Tuning a nanobody against a DUF4242 domain protein

The target is a DUF4242 domain-containing protein from Alphaproteobacteria bacterium TMED194.

Target sequence: MKHFICTHTFHSEDTKKAYFEDNKDITSKEWFASVEGEKVKCIQHWLGDQDFWFCHWIAESENQIHEKLEAIGADKLFLTMAQEMGVYATSDEPNKKLYS

The binder is a nanobody, numbered sequentially along its chain, which starts as: QVQLVESGGGSAQPGGSLRLSCAVSGSGFTIIRMGWFRQAPGKQRELVARISVVDGEKNYADSVKGRFTISRDNGWNTVYLQSNSLKPEDSAVYYCNVVVNDPDRGGITRYWGQGTQVTVSS

Computed backbone of the complex, before any changes:
């Protein structure tokens, strides 16, 4: 499984407003379950005030992310740019070798 | 196309009971959550009860805890609200609400029923 940082950009202010109206009071568990597939899932979701946001995805390939988002119809609301990341590290793993 | 049909509303005496039902039909979506909201005249719509399909977790407004019970059928296409020990302050229009994953609408989407009146006489 590979790590991806995805940038998701709403197509318009109207799609952004519709998204947040429909998703108000959605729980974290419900949201992450809605985007999970057999070999693809989102594990972190970072939202600011802009027309775009970031997610951390785990998948076998970039195409599986695009296929999952298309299957749930998310491509009607936002465009996704996925970037594979070769290093994933957290401060909770202090002894993990970082660059090999 | 999600379709919601509410039933079971009507009049009750204080201390009485009503059972509300909401049938969800259509295809091409996956249900995430089902629930009931209510709105009395001059007040904002408020959550009454909801149940999550993801883990079966139920949530109730404090005002109905111990008196109302939310449940669903095995197929998750009907949600019920068993409303016991009814009080005049329970009088409101009750709305079924479902949250679904709807690919035609871009993912997580919420739908509302047209409402059913519950009136508890004083």
């Amino acid at each position: 499984m590979k790590h991806f940082i995805c940038t998701h950009t709403f197509h318009s202010e109207d799609t952004k407003k519709a998204y947040f109206e429909d998703n108000k009071d959605i729980t974290s568990k419900e949201w992450f379950a809605s985007v999970e597939g057999e070999k693809v899932k989102c594990i972190q979701h970072w939202l600011g005030d802009q027309d775009f946001w970031f997610c951390h995805w785990i998948a076998e390939s970039e195409n599986q992310i695009h296929e999952k988002l298309e299957a749930i119809g998310a491509d009607k609301l936002f465009l996704t740019m996925a970037q594979e990341m070769g290093v994933y590290a957290t401060s909770d793993e202090p002894n993990k070798k970082l660059y090999s | 196309q999600v379709q919601l049909v509410e039933s079971g509303g009507g009049s009750a005496q204080p201390g009485g009971s009503l059972r509300l039902s909401c049938a969800v039909s259509g295809s091409g979506f996956t249900i995430i959550r089902m629930g009931w909201f209510r709105q009395a005249p001059g007040k904002q719509r408020e959550l009454v009860a909801r149940i999550s399909v993801v883990d079966g977790e139920k949530n109730y407004a404090d005002s109905v805890k111990g008196r109302f019970t939310i449940s669903r059928d095995n197929g998750w296409n009907t949600v019920y609200l068993q409303s016991n020990s009814l009080k005049p302050e329970d009088s409101a229009v009750y709305y079924c609400n479902v949250v679904v994953n709807d690919p035609d609408r871009g993912g997580i989407t919420r739908y509302w029923g047209q409402g059913t009146q519950v009136t508890v006489s004083s």

The starting site covers the target's helices and loops from Asp22 to Ser34 and from Ala71 to Lys76. All structures and binding effects here come from a prediction model, with nothing measured in a lab. Each round mutates the parent sequence, meaning the best design so far.

Round 1 pairs Asp55→Gly in CDR2 with Asn101→Gln in CDR3. Asp55 forms a salt bridge with target Lys29, while Asn101 hydrogen-bonds to the backbone of target Ser34 and rests on Ile72. Predicted binding is about unchanged, so the parent stays. Gln101 keeps both contacts, and the binder's Glu57 takes over the salt bridge, which may cover for Asp55.

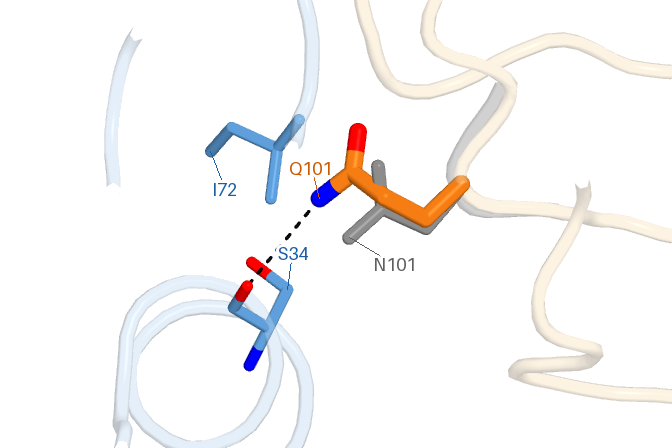
Asn101→Gln beside Ser34 and Ile72, with the old side chain gray, the new one orange and target residues blue. The close-ups each come from a single predicted structure, whose polar contacts are dashed; some don't hold up in repeat predictions, and the text doesn't count them.

Round 2 makes Pro103→Arg in CDR3, where proline lies against target Ala71 and Ile72 and its backbone hydrogen-bonds to Lys76. The design ranks higher and becomes the parent sequence. Arginine keeps the Ala71 contact and the backbone bond but adds nothing obvious. A positive charge near target Glu70 might help, though the contacts don't explain the gain.

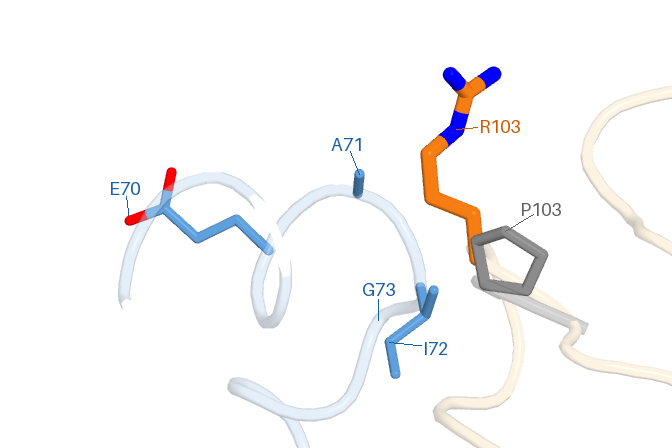
Pro103→Arg with target Glu70, Ala71, Ile72 and Gly73.

Round 3 tries Arg103→Tyr and Asp104→Trp, replacing that arginine and a neighbor that only grazes target Lys76. Predicted affinity falls sharply, and both are dropped. The model cannot place the binder reliably, so any explanation, such as adjacent aromatic rings crowding the loop, is a guess.

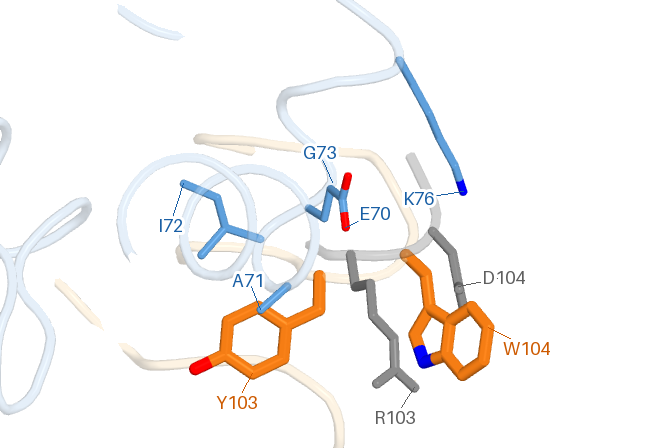
Arg103→Tyr and Asp104→Trp with target Glu70 to Gly73 and Lys76.

Round 4 is Asp102→Ser, at a CDR3 position that just brushes target Ile72 and Gly73. The ranking holds level and the parent stays. Serine is equally detached, suggesting this side chain contributes little.

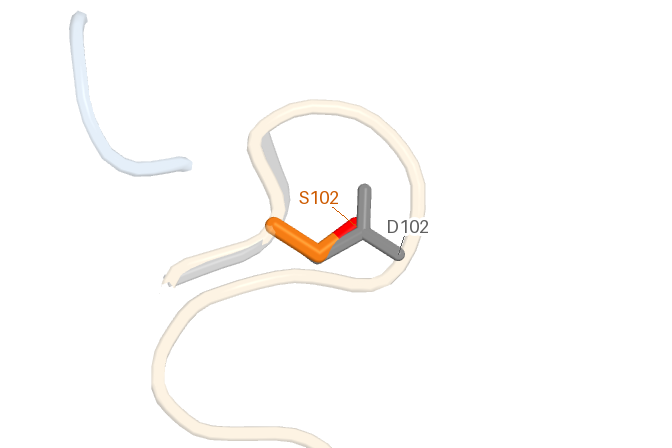
Asp102→Ser, with no target residue close enough to draw.

Round 5 combines Ser52→Thr in CDR2 with Arg110→Ser in CDR3. Ser52 hydrogen-bonds to target Glu30, and Arg110 engages target Asp22 and forms a salt bridge with Asp25. The modelled interaction is about as strong as before, and neither is kept. Thr52 retains the hydrogen bond and adds packing, while Ser110 loses steady contact. The binder's Arg33 and Arg50 also release Asp25, so those bridges look dispensable, unless a new Glu57 bridge to target Lys29 compensates.

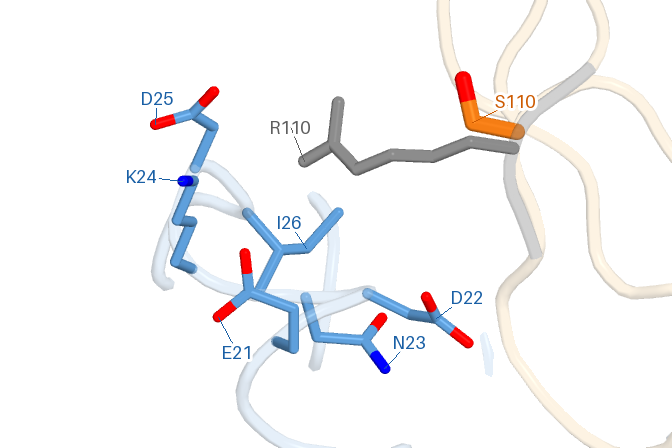
Arg110→Ser with target Glu21 through Ile26.

Round 6 makes Ser52→Phe and Thr109→Arg. The serine bonds to target Glu30, and the CDR3 threonine hardly reaches target Asp22. This design is predicted to bind better, and both mutations carry forward. Phe52 lies across target Lys29 and Glu30, whose side-chain carbons can support a ring, and Arg109 forms a salt bridge with Asp22. The binder also shifts, bringing its Ile32 onto target Ala33 and Ser34 and its Val54 onto Glu36. Either mutation could be responsible.

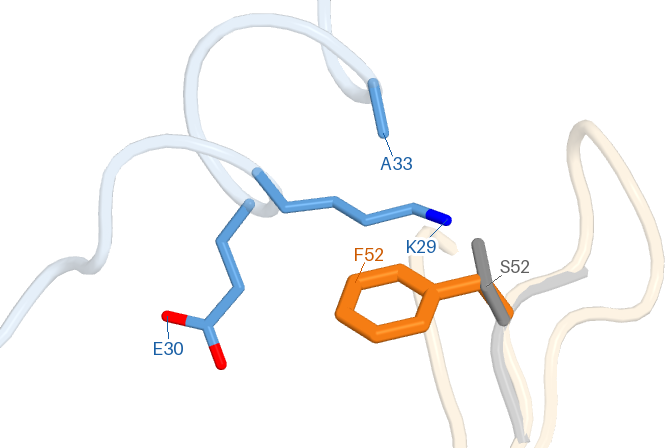
Ser52→Phe with target Lys29, Glu30 and Ala33, the old binder laid onto the new pose.

Round 7 tests Glu57→Tyr in CDR2 and Arg105→Lys in CDR3. Glu57 packs and pairs with target Lys29, while Arg105 skims target Asp22, Lys76 and Leu77. Predicted affinity hardly moves, so the parent stands. Tyr57 still leans on Lys29, perhaps making up for the salt bridge, and Lys105 remains peripheral.

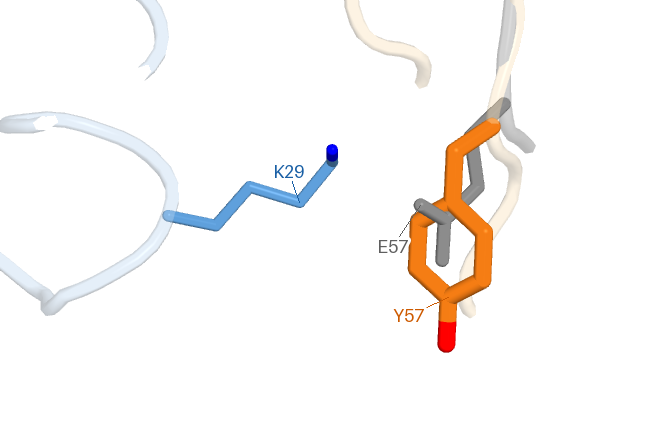
Glu57→Tyr with target Lys29.

Round 8 tries Asn101→Gln alone. Here the asparagine touches target Ser34 and Ile72 and hydrogen-bonds to the Ser34 backbone. The design ranks lower and is discarded. Gln101 keeps only Ile72, and the binder's Ile32 and Val54 lose their round 6 contacts. The longer side chain was tolerated in round 1, so it probably suits the shifted pose less well.

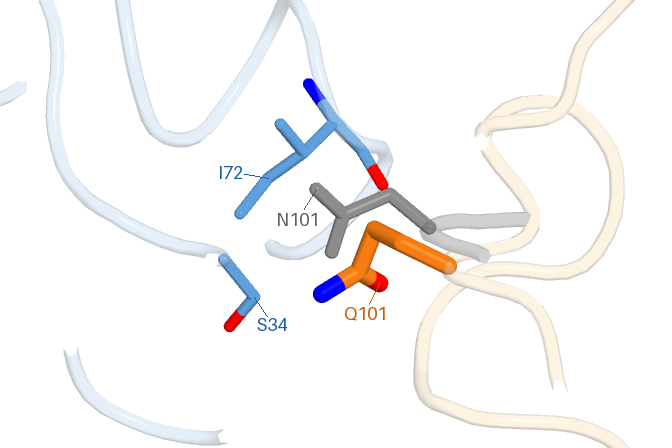
Asn101→Gln with target Ser34 and Ile72.

Round 9 makes Phe52→Ser and Arg109→His, changing the ring on target Lys29 and Glu30 and the salt bridge to Asp22. Predicted binding is much weaker, and the parent stays. Ser52 scarcely reaches Glu30, His109 offers Asp22 only a hydrogen bond, and the binder's Ile32 and Val54 again lose their newer contacts. This supports the round 6 pair without separating its members.

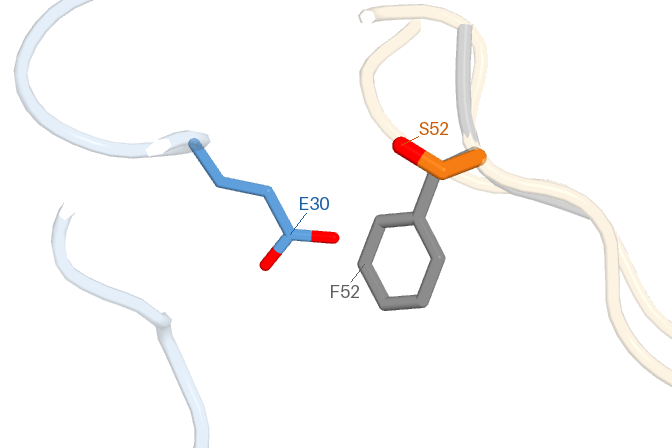
Phe52→Ser with target Glu30, the old binder laid onto the new pose.

Round 10 brings Asp104→Asn and Ile108→Met in CDR3. Asp104 grazes target Lys76, and Ile108 sits against target Ile26, Trp31 and Ser34. The modelled interaction gets weaker, so neither is kept. Both replacements touch the same residues as before, leaving the loss unexplained. Methionine's flexibility or the missing negative charge could be involved.

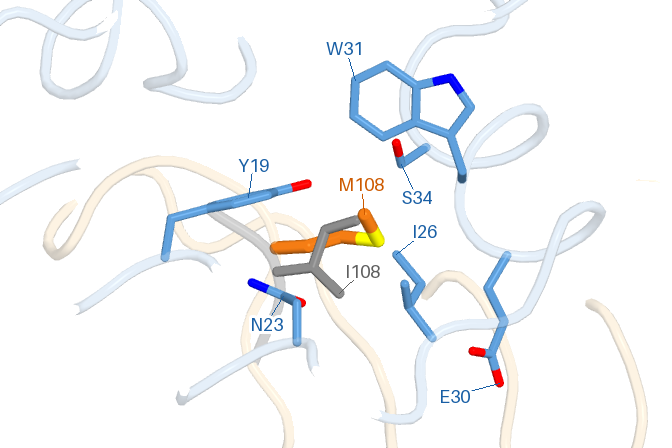
Ile108→Met with target Tyr19, Asn23, Ile26, Glu30, Trp31 and Ser34.

Round 11 pairs Val54→Arg in CDR2 with Gly107→Phe in CDR3. Val54 rests on target Ala33 and Glu36, and Gly107 lightly touches target Gly73 and Leu77. Predicted affinity rises, giving a new parent sequence. Phe107 settles into a hydrophobic pocket of target Tyr19, Trp31, Val35, Ile72, Ala74, Leu77 and Phe78, with a backbone hydrogen bond to Ile72. Arg54 packs against target Glu36 and bonds to the Gly37 backbone, while the binder's Arg50 gains target Thr27 and Glu30. Filling the pocket is the likeliest cause, though it isn't tested alone.

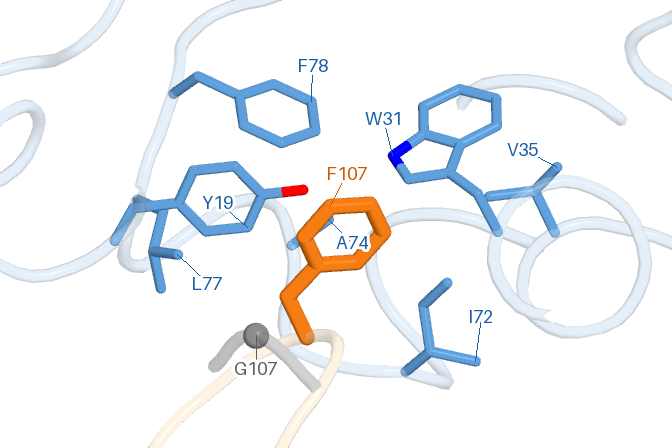
Gly107→Phe with target Tyr19, Trp31, Val35, Ile72, Ala74, Leu77 and Phe78.

Round 12 is Phe52→Asp, at the ring covering target Lys29 and Glu30. It is predicted to bind worse and is dropped. Asp52 gains a salt bridge with Lys29 but stops packing against Glu30. Apparently that bridge cannot repay the loss of the ring, especially with a like charge nearby.

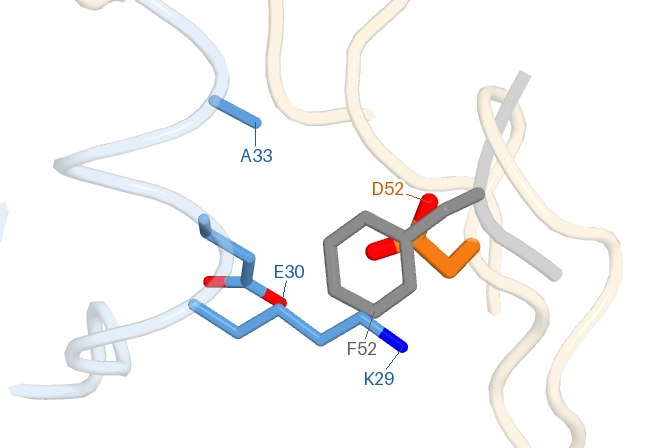
Phe52→Asp with target Lys29, Glu30 and Ala33.

Round 13 makes Ile32→Glu in CDR1, where isoleucine contacts target Ala33 and Ser34. The design ranks far lower, and the parent stands. Glu32 holds only Ser34, and the binder's Arg50 and Val99 lose contacts too. A carboxylate is probably costly against this small-residue helix face, close to target Glu30.

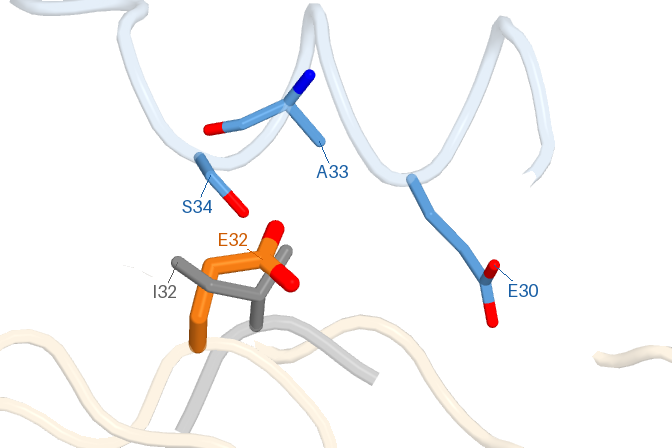
Ile32→Glu with target Glu30, Ala33 and Ser34.

Round 14 combines Arg103→Met and Gly106→Ile in CDR3. Both old residues only skim the target, around Ile72, Gly73 and Lys76. Predicted binding is weaker, so both are discarded. Met103 has no steady contact and Ile106 makes only glancing ones. The contacts say little here, but the loop may miss arginine's charge or glycine's backbone freedom.

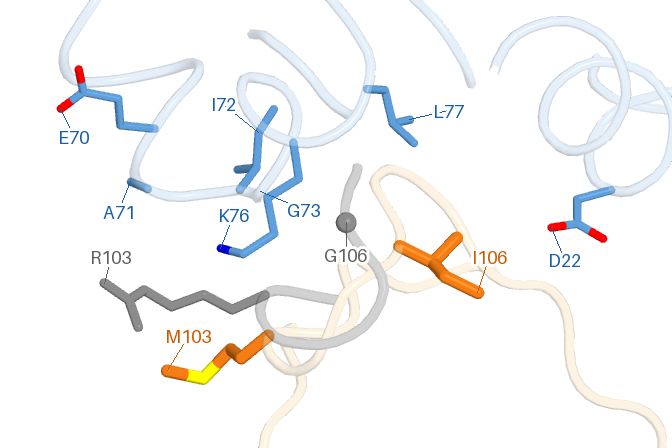
Arg103→Met and Gly106→Ile with target Asp22, Glu70 to Gly73, Lys76 and Leu77.

Round 15 tries Phe52→Glu and Glu57→Ile. Both old residues contact target Lys29, and Phe52 also covers Glu30. Predicted affinity falls steeply, and the parent stays. No trustworthy pose emerges. An acid at 52 may be unfavorable, as in round 12, but Ile57 could share the blame.

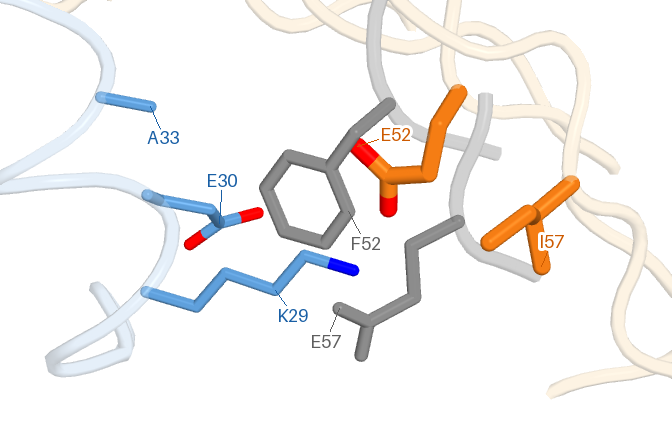
Phe52→Glu and Glu57→Ile with target Lys29, Glu30 and Ala33.

Round 16 makes Arg54→Gln and Phe107→Met, changing the contact with target Glu36 and Gly37 and the pocket residue. The design ranks about the same, and the parent is retained. Gln54 hydrogen-bonds to Glu36, while Met107 occupies most of the pocket, missing target Trp31 and Val35. This suggests that hydrophobic bulk matters more there than an aromatic ring.

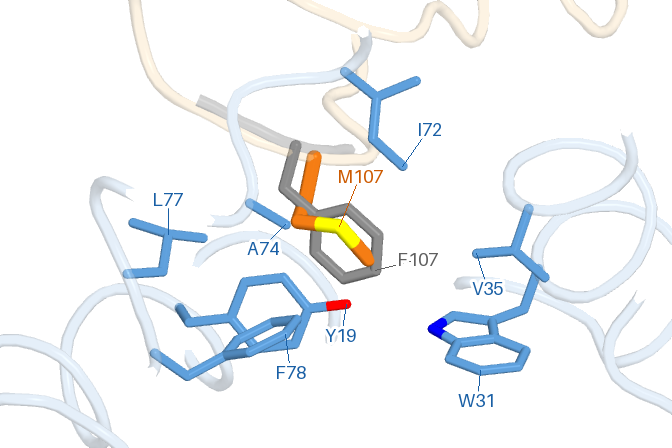
Phe107→Met with target Tyr19, Trp31, Val35, Ile72, Ala74, Leu77 and Phe78.

Round 17 pairs Arg50→Tyr and Asp55→Asn in CDR2. Arg50 hydrogen-bonds to target Thr27 and forms a salt bridge with Glu30, while Asp55 pairs with target Lys29. The modelled interaction weakens, and neither is kept. Tyr50 only brushes Lys29 and Asn55 has no steady contact. Losing both charge pairs is a plausible cause, although each is lost separately in earlier designs that hold level.

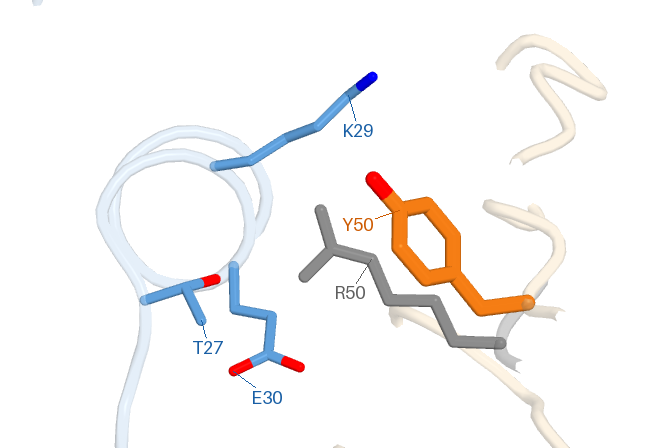
Arg50→Tyr with target Thr27, Lys29 and Glu30.

The best design overall is the one from round 11, carrying Ser52→Phe, Val54→Arg, Pro103→Arg, Gly107→Phe and Thr109→Arg. It ranks far higher than the start, with moderate confidence in its predicted interface.

Final sequence: QVQLVESGGGSAQPGGSLRLSCAVSGSGFTIIRMGWFRQAPGKQRELVARIFVRDGEKNYADSVKGRFTISRDNGWNTVYLQSNSLKPEDSAVYYCNVVVNDRDRGFIRRYWGQGTQVTVSS

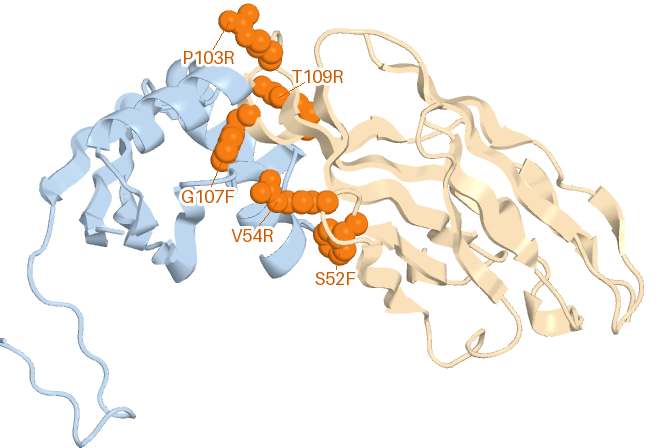
The final complex, with the target pale blue, the binder pale orange and side chains that differ from the start as orange spheres.

The predictions favor hydrophobic contacts bordered by complementary charges. Binder position 107 wants a large nonpolar side chain, phenylalanine or possibly methionine, in the pocket by target Tyr19, Ile72 and Phe78, with Ile108 alongside. Phe52 suits the surface over target Lys29 and Glu30, and Ile32 suits Ala33 and Ser34. Around these, the favored binder has Arg109 facing target Asp22, Arg33 and Arg50 facing Glu30, acids at 55 and 57 facing Lys29, and a long polar side chain at 54 by Glu36. It also keeps Asn101 and Arg103, while 102, 105 and 57 appear to tolerate change. The predictions argue against acids at 32 or 52, glutamine at 101 in the later pose, and paired aromatics at 103 and 104.